# Substitutions in a nanobody designed against UDP-glucose 6-dehydrogenase

Target, from Clostridium scindens UDP-glucose 6-dehydrogenase: MGGFVADAAIKQMVLAGKSPRNAKVVILGLTFKENCPDSRNSKVEDIIKRLGEYGIEPVIIDPWANERDAKLEYNIELKKLDDAHNADCIIVAVAHNEYRKMSMEDIDLLYKDDLTSNEKVLIDVKGIYKISEIQKFGYRYWRL

Starting nanobody (VHH, 112 residues): EVQLVESGGGLVQAGGSLRLSCVASGIDVRLHMLAWYRQPPGNERDWVATIWLSVTHYADSVKGRFTVSRDNAKNTLYLQMNSLEPEDTATYYCWDKDNDIWGQGTLVTVSS

Predicted complex (target, then binder):
Amino acid sequence: MGGFVADAAIKQMVLAGKSPRNAKVVILGLTFKENCPDSRNSKVEDIIKRLGEYGIEPVIIDPWANERDAKLEYNIELKKLDDAHNADCIIVAVAHNEYRKMSMEDIDLLYKDDLTSNEKVLIDVKGIYKISEIQKFGYRYWRL
Amino acid sequence: EVQLVESGGGLVQAGGSLRLSCVASGIDVRLHMLAWYRQPPGNERDWVATIWLSVTHYADSVKGRFTVSRDNAKNTLYLQMNSLEPEDTATYYCWDKDNDIWGQGTLVTVSS
Repeated sequence: MGGFVADAAIKQMVLAGKSPRNAKVVILGLTFKENCPDSRNSKVEDIIKRLGEYGIEPVIIDPWANERDAKLEYNIELKKLDDAHNADCIIVAVAHNEYRKMSMEDIDLLYKDDLTSNEKVLIDVKGIYKISEIQKFGYRYWRL
Repeated sequence: EVQLVESGGGLVQAGGSLRLSCVASGIDVRLHMLAWYRQPPGNERDWVATIWLSVTHYADSVKGRFTVSRDNAKNTLYLQMNSLEPEDTATYYCWDKDNDIWGQGTLVTVSS
């Protein structure tokens, strides 16, 4: 499943006219389950590993995950939103309430300023956003 | 150099209202996890509210009375405090969790 998600992200970036190796990929979520700090047995690790096979080091953000546990368990340094802006591709991997409640303005803030809507790739692994709302923006949207 | 400067504190009677401001420099308030804490006289700092993106969280003791918000154009975080009680007397601090930077605080005194 994680590999499939990463491959879908790569495909969408290519369709957006991007070189995926040079693209900034942001993953929102690391924990095993939404609204919980437990990162043991995270399925997000598979996404990260598959992206790594393409030479991509994603920026990982999770307000619930413990920074020390992420480093010890996955060798991941959790980042902050300020590190995540200017994204080409956003993968929403965990359905935390913080992500579920993001407005489209919040999501749009994270992308590079100079992208057109069809160049903005959004991978909604948990399907937490309404398709009718996403269609109004014209993003390259994929869900599991 | 990140700086946070709180203002708007003062003396208010119970039942009254105040709005605190936290002007930020060196960060974009839209992109940081920001919080209000308060330190009652002789006590430890207590969490009051957090804002991250469009999502807010509040301590049980202030829910329904306090509202955190931002003015992105002024790069400023606000705490609107209504229905103030003497127990709300404290020095209020703005905190940027991402940089672990605190402001100097603004004193709120609620008299009965």

The site considered here comprised target residues L81, D82, A84, N97, E98, Y99, K101, D106, L109 and L110 in helices, and K80, H85, M102 and S103 in loops. Numbering is sequential along each chain and follows no antibody scheme. All structures and binding effects were computed predictions, and none was measured.

Each variant was made from the running best and compared with it, and every substitution was in the binder. The first running best was the starting design, which could not be placed reliably on the target.

## Variant 1: D98Q

The predicted consequence of D98Q for complex formation was a loss. The substitution replaced an acid in CDR3 with a longer, neutral amide. Neither design had a dependable binding mode, so no contact could account for the difference. The starting design remained the running best.

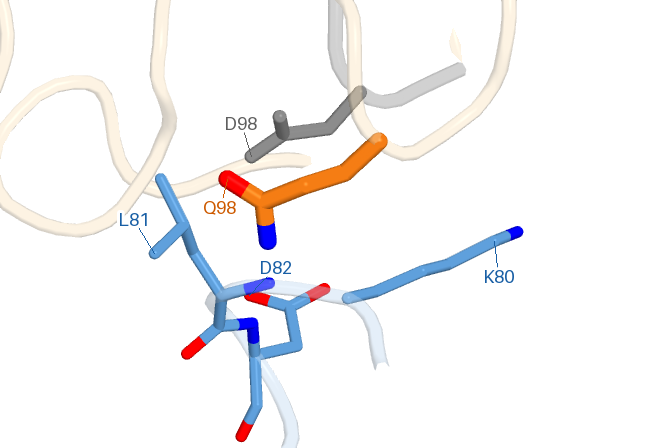
D98Q is shown with target K80, L81 and D82, with the old side chain in gray, the new one in orange and target residues in blue, as in all close-ups. In every panel, a dashed line is a polar contact in that particular model; the description keeps to bonds found in a majority of the models.

## Variant 2: H32Y, M33E and V55Y

With H32Y, M33E and V55Y, predicted binding went down. The set put a tyrosine and an acid in CDR1 and another tyrosine in CDR2. The binder's position stayed uncertain, leaving the decline unexplained, and the set was not kept.

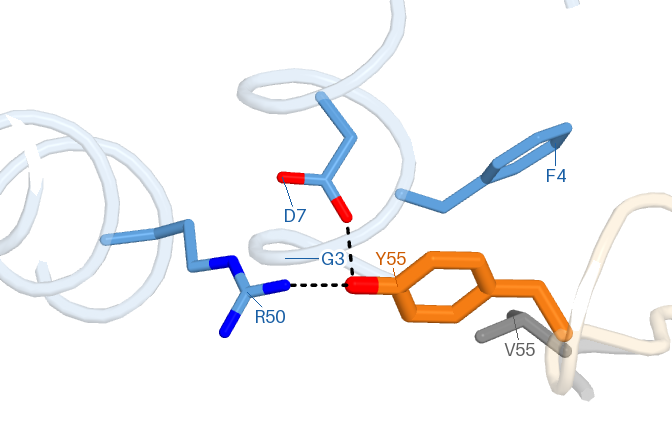
V55Y is shown with target G3, F4, D7 and R50, with the old binder laid onto the new pose.

## Variant 3: L31F, V55T and K97I

L31F, V55T and K97I together weakened predicted affinity. They introduced an aromatic ring in CDR1 and a hydroxyl in CDR2, and removed a positive charge from CDR3. No reliable interface emerged from which to judge them separately, and all were dropped.

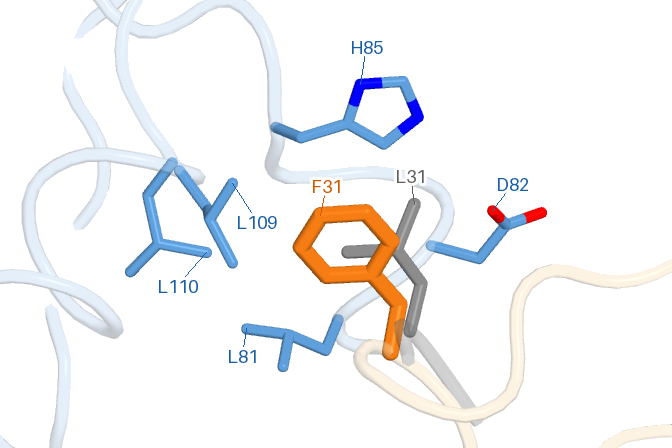
L31F is shown with target L81, D82, H85, L109 and L110.

## Variant 4: D98G

Introduced into the starting design, D98G was a setback for predicted binding. Glycine removed the CDR3 side chain and allowed more backbone freedom, but the complex remained poorly defined. As with D98Q, removing this acid was not enough on its own, and the starting design stood.

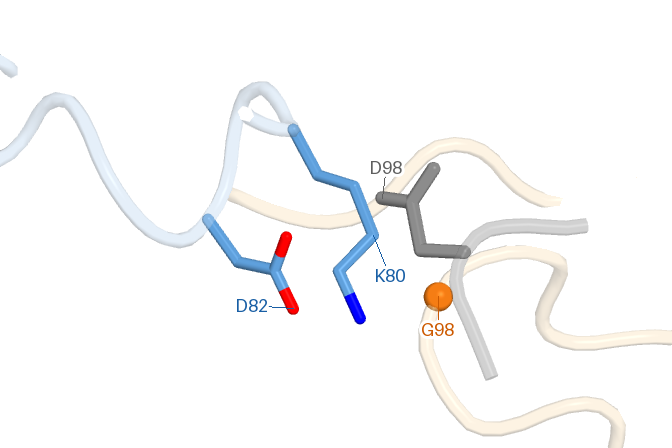
D98G is shown with target K80 and D82.

## Variant 5: L53M, S54R and V55D

For L53M, S54R and V55D, the computed effect on complex formation was a loss. This stretch of CDR2 acquired a flexible hydrophobic side chain followed by two opposite charges. With no trustworthy placement before or after, the cause could not be identified. The set was discarded.

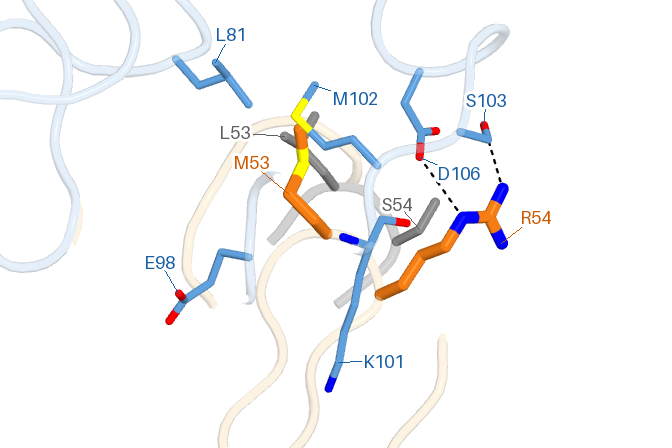
L53M and S54R are shown with target L81, E98, K101, M102, S103 and D106.

## Variant 6: H32Y, M33E and D98G

With H32Y, M33E and D98G, predicted binding rose sharply, and the binder took up a well-defined position for the first time. In CDR1, Y32 lay against target D82, while E33 rested on target L81 and made a backbone hydrogen bond with D82. In CDR3, G98 formed a backbone hydrogen bond with target K80.

Each substitution had already appeared in a variant that fared worse, so the gain apparently depended on the combination. One plausible reading was that the new CDR1 residues fitted the surface around target L81 and D82, while glycine let CDR3 approach without bringing another acid toward D82. This variant became the running best.

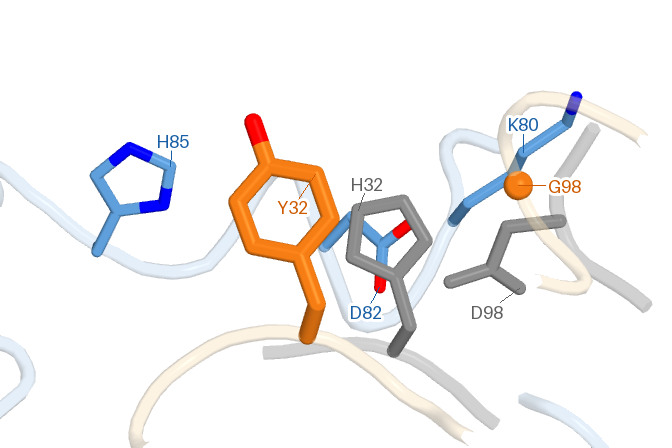
D98G and H32Y are shown with target K80, D82 and H85.

## Variant 7: Y32H, E33M and D100N

Y32H, E33M and D100N greatly weakened predicted affinity. The first two restored the original CDR1, whose replacements had engaged target L81 and D82, and the binding mode became uncertain again. Binder D100 in CDR3 had made no persistent contact, so the reversions were the likelier cause, although they were not tested separately. The running best was unchanged.

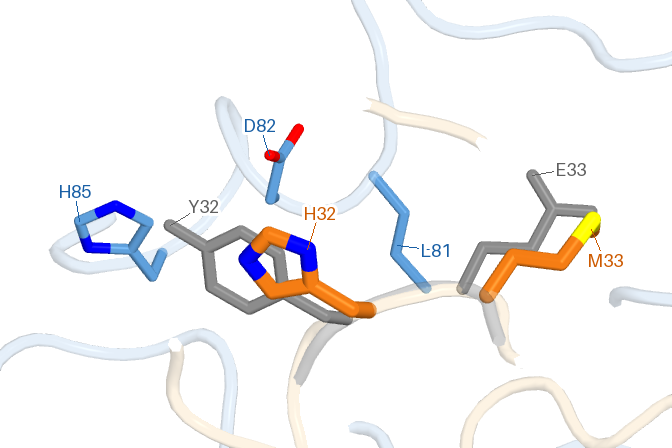
E33M and Y32H are shown with target L81, D82 and H85.

## Variant 8: L31V, Y32F and V55H

In this binder, L31V, Y32F and V55H were a major setback for predicted binding. Binder L31 had sat against target H85 and L109, Y32 against D82, and V55 against K101 and M102. The variant had no well-defined interface. A shorter side chain at 31, a missing hydroxyl at 32 or a polar ring at 55 could each have disturbed the fit. None was carried forward.

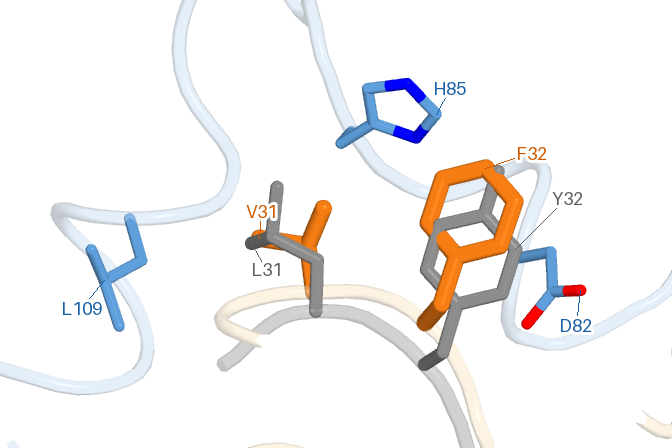
L31V and Y32F are shown with target D82, H85 and L109.

## Variant 9: L53Y

The predicted consequence of L53Y for complex formation was a large loss. In CDR2, L53 had nestled among target M102, D106, L109 and L110, a mostly hydrophobic patch well suited to leucine. With tyrosine, the binder could no longer be placed reliably. The larger, rigid ring probably did not fit this space, and leucine was retained.

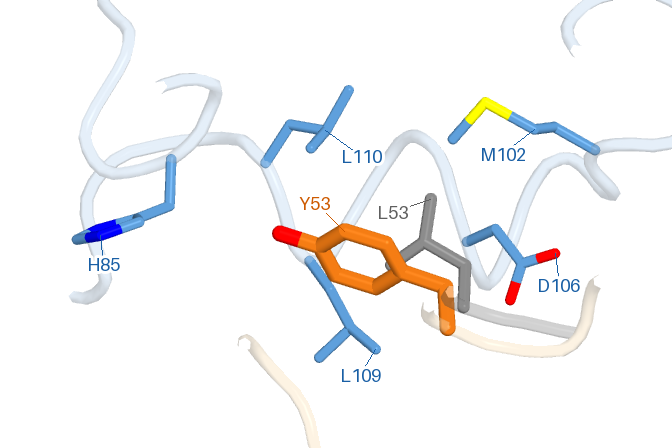
L53Y is shown with target H85, M102, D106, L109 and L110.

## Variant 10: D96N

With D96N, predicted binding went up. In CDR3, D96 had held its negative charge close to that of target D82. Asparagine is similar in size but is neutral and can donate hydrogen bonds, and N96 formed one with D82.

The backbone hydrogen bond between binder G98 and target K80 was lost, but exchanging a repulsion for a favorable polar contact apparently outweighed it. This variant became the running best.

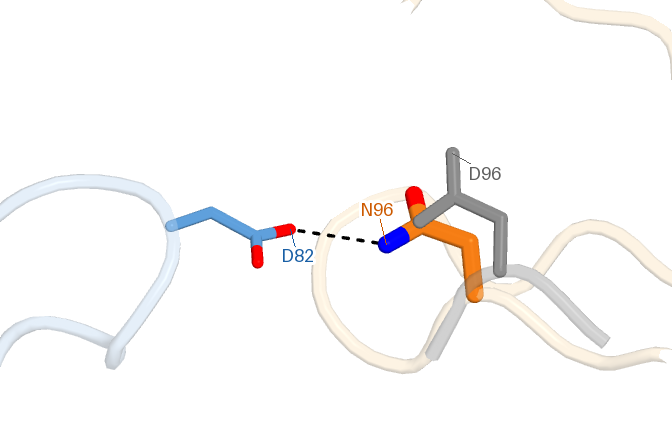
D96N is shown with target D82.

## Variant 11: V55Y, T56L and H57T

V55Y, T56L and H57T, all in CDR2, improved predicted affinity. V55 had contacted target K101 and M102, whereas Y55 lay along N97, E98 and K101. Position 56 had no lasting contact with either residue in place, and T57 gave up the faint contacts of H57 with target E98 and K101. Nearby, binder W52 gained contact with target E98 and lost it with L110.

Tyrosine can cover the aliphatic parts of glutamate and lysine while tolerating polar surroundings, which made Y55 a plausible contributor. Its share was not isolated, however, and V55Y had also been in variant 2, on a binder lacking a defined interface. All three substitutions entered the running best.

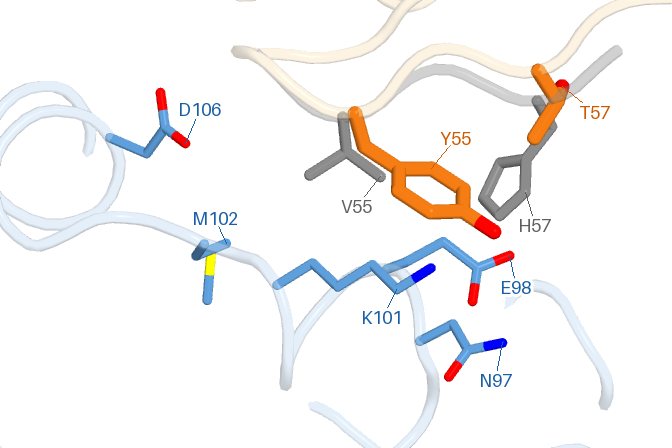
V55Y and H57T are shown with target N97, E98, K101, M102 and D106.

## Variant 12: L53F

Introduced into this binder, L53F was a severe setback for predicted binding. F53 kept the contacts of leucine with target M102, D106 and L110 and also reached L109, so the contacts alone did not explain the result. Taken with L53Y, it suggested that an aromatic ring suited this patch poorly even without a hydroxyl. Leucine was again retained.

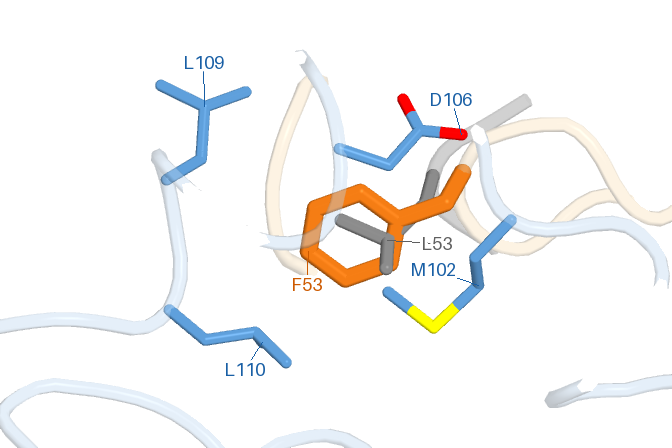
L53F is shown with target M102, D106, L109 and L110.

## Variant 13: R30K, L31M and G98N

For R30K, L31M and G98N, the computed effect on complex formation was a large loss. Binder R30 had only grazed target L109, and G98 had only grazed K80 and D82, while L31 had rested on H85 and L109. The variant had no dependable placement. Losing the branched shape of leucine or the flexibility of glycine may have mattered, but the effects could not be separated. The set was dropped.

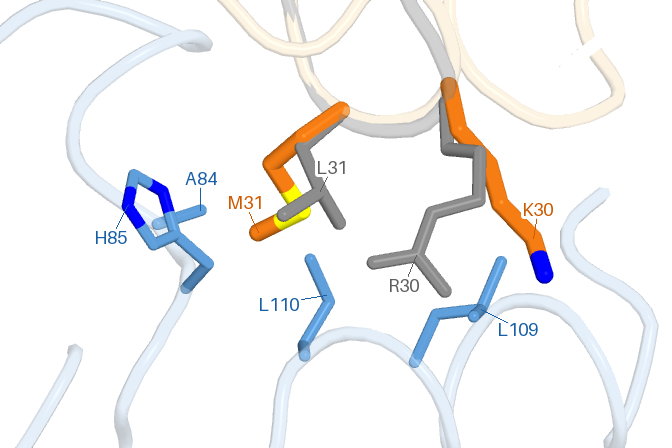
L31M and R30K are shown with target A84, H85, L109 and L110, with the variant laid onto the earlier design's pose.

## Variant 14: R30Y, L53F and G98Y

With R30Y, L53F and G98Y, predicted binding fell steeply. Aromatic rings replaced two residues at the edge of the interface and the leucine facing target M102, D106 and L110, and the complex became ill-defined. L53F alone had produced a large decline, so it may have been sufficient here. The tyrosines did not compensate, and the running best stood.

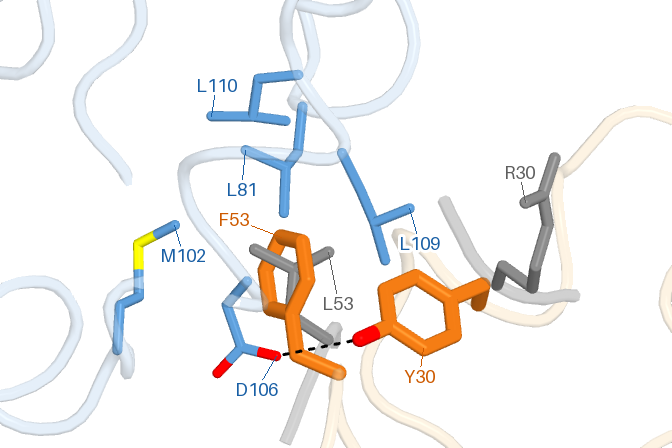
L53F and R30Y are shown with target L81, M102, D106, L109 and L110.

## Variant 15: L31F, L53V and S54V

L31F, L53V and S54V strongly weakened predicted affinity, and no reliable binding mode remained. The set enlarged the residue facing target H85 and L109 and shortened the one facing M102, D106 and L110. Binder S54 had hydrogen bonded to target D106 through both backbone and side-chain interactions, and valine has no hydroxyl to offer that acid. Any of these changes could have contributed, and none was kept.

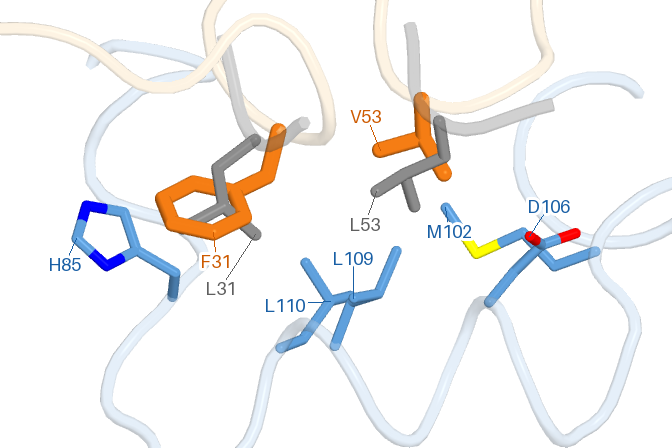
L31F and L53V are shown with target H85, M102, D106, L109 and L110.

## Variant 16: L31I, Y32N and Y55F

In this binder, L31I, Y32N and Y55F were a large setback for predicted binding. I31 preserved the contacts with target H85 and L109. N32 stayed against target D82 and hydrogen bonded to it, but lacked the contact that Y32 by then made with H85. F55 left target N97 and K101, kept E98, and met P63, Y99 and M102.

Binder W52 also lost target E98 and Y99, and L53 lost M102. The ring at 55, now without its hydroxyl, may have shifted toward more hydrophobic surroundings and displaced its CDR2 neighbors. The variant was not adopted.

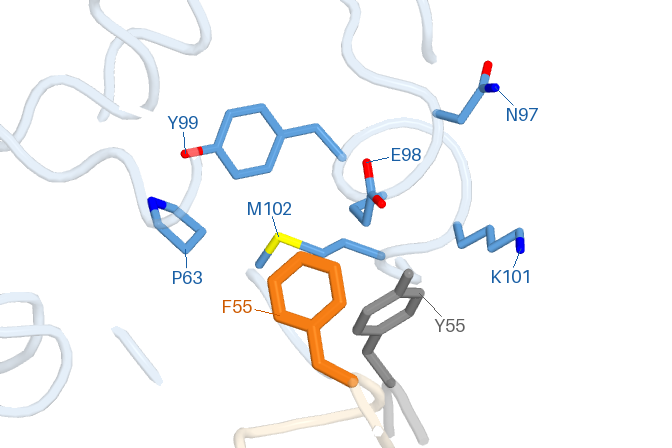
Y55F is shown with target P63, N97, E98, Y99, K101 and M102.

## Variant 17: Y32L, E33D and G98H

The predicted consequence of Y32L, E33D and G98H for complex formation was a large loss. Neither L32 nor D33 held a steady contact, whereas Y32 and E33 had together engaged target L81, D82 and H85. H98 leaned on target K80, which glycine had only brushed.

Elsewhere, binder I27, R30 and W52 gained contacts with target D82, L109 and I61, respectively, but L53 lost target L110 and N96 lost its hydrogen bond to D82. The binder appeared to have shifted, possibly because the smaller CDR1 side chains no longer anchored it. The running best was unchanged.

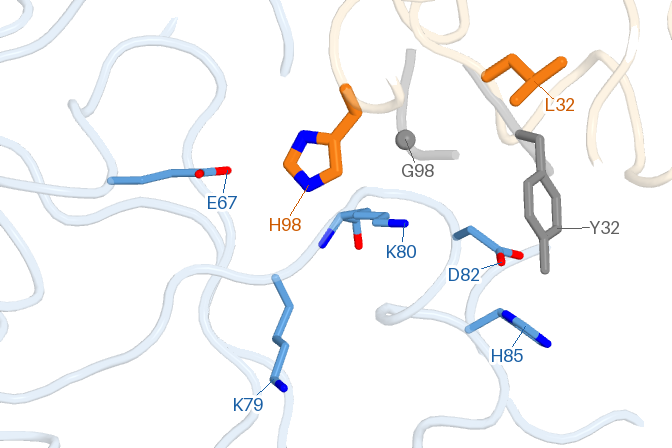
G98H and Y32L are shown with target E67, K79, K80, D82 and H85.

## Final design

Variant 11 was the best overall, carrying H32Y, M33E, V55Y, T56L, H57T, D96N and D98G. It was predicted to bind far better than the starting design, and its modelled interface was well defined.

Final sequence: EVQLVESGGGLVQAGGSLRLSCVASGIDVRLYELAWYRQPPGNERDWVATIWLSYLTYADSVKGRFTVSRDNAKNTLYLQMNSLEPEDTATYYCWNKGNDIWGQGTLVTVSS

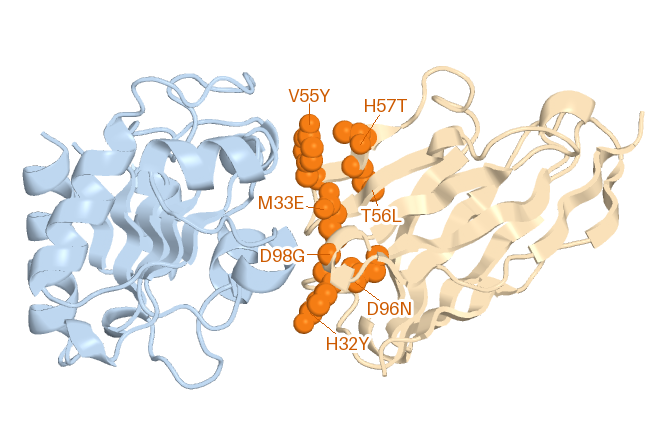
The whole final complex is shown with the target in pale blue, the binder in pale orange and the side chains that differ from the start as orange spheres.

## What the target wants from a binder

Around target L81, D82 and H85, the predictions favored tyrosine at binder position 32, glutamate at 33 and a neutral hydrogen-bond donor, asparagine, at 96. Leucine at 31 bridged target H85 and L109, and glycine at 98 accompanied every improvement despite ending with little direct contact. Of these preferences, only asparagine at 96 was supported by a single substitution.

In CDR2, the predictions favored leucine at 53 against target M102, D106 and L110, serine at 54 to hydrogen bond with D106, and tyrosine at 55 along N97, E98 and K101. Binder W52, which was never varied, supplied a broad aromatic surface against target L81, E98, Y99 and M102.

The clearest features to avoid were an acid at 96, beside target D82, and an aromatic ring at 53. Every variant that replaced L31, Y32, E33, S54 or Y55 also had weaker predicted binding, although each contained other substitutions. Overall, the predictions favored matched shape and charge, and an added contact did not by itself signal a better design.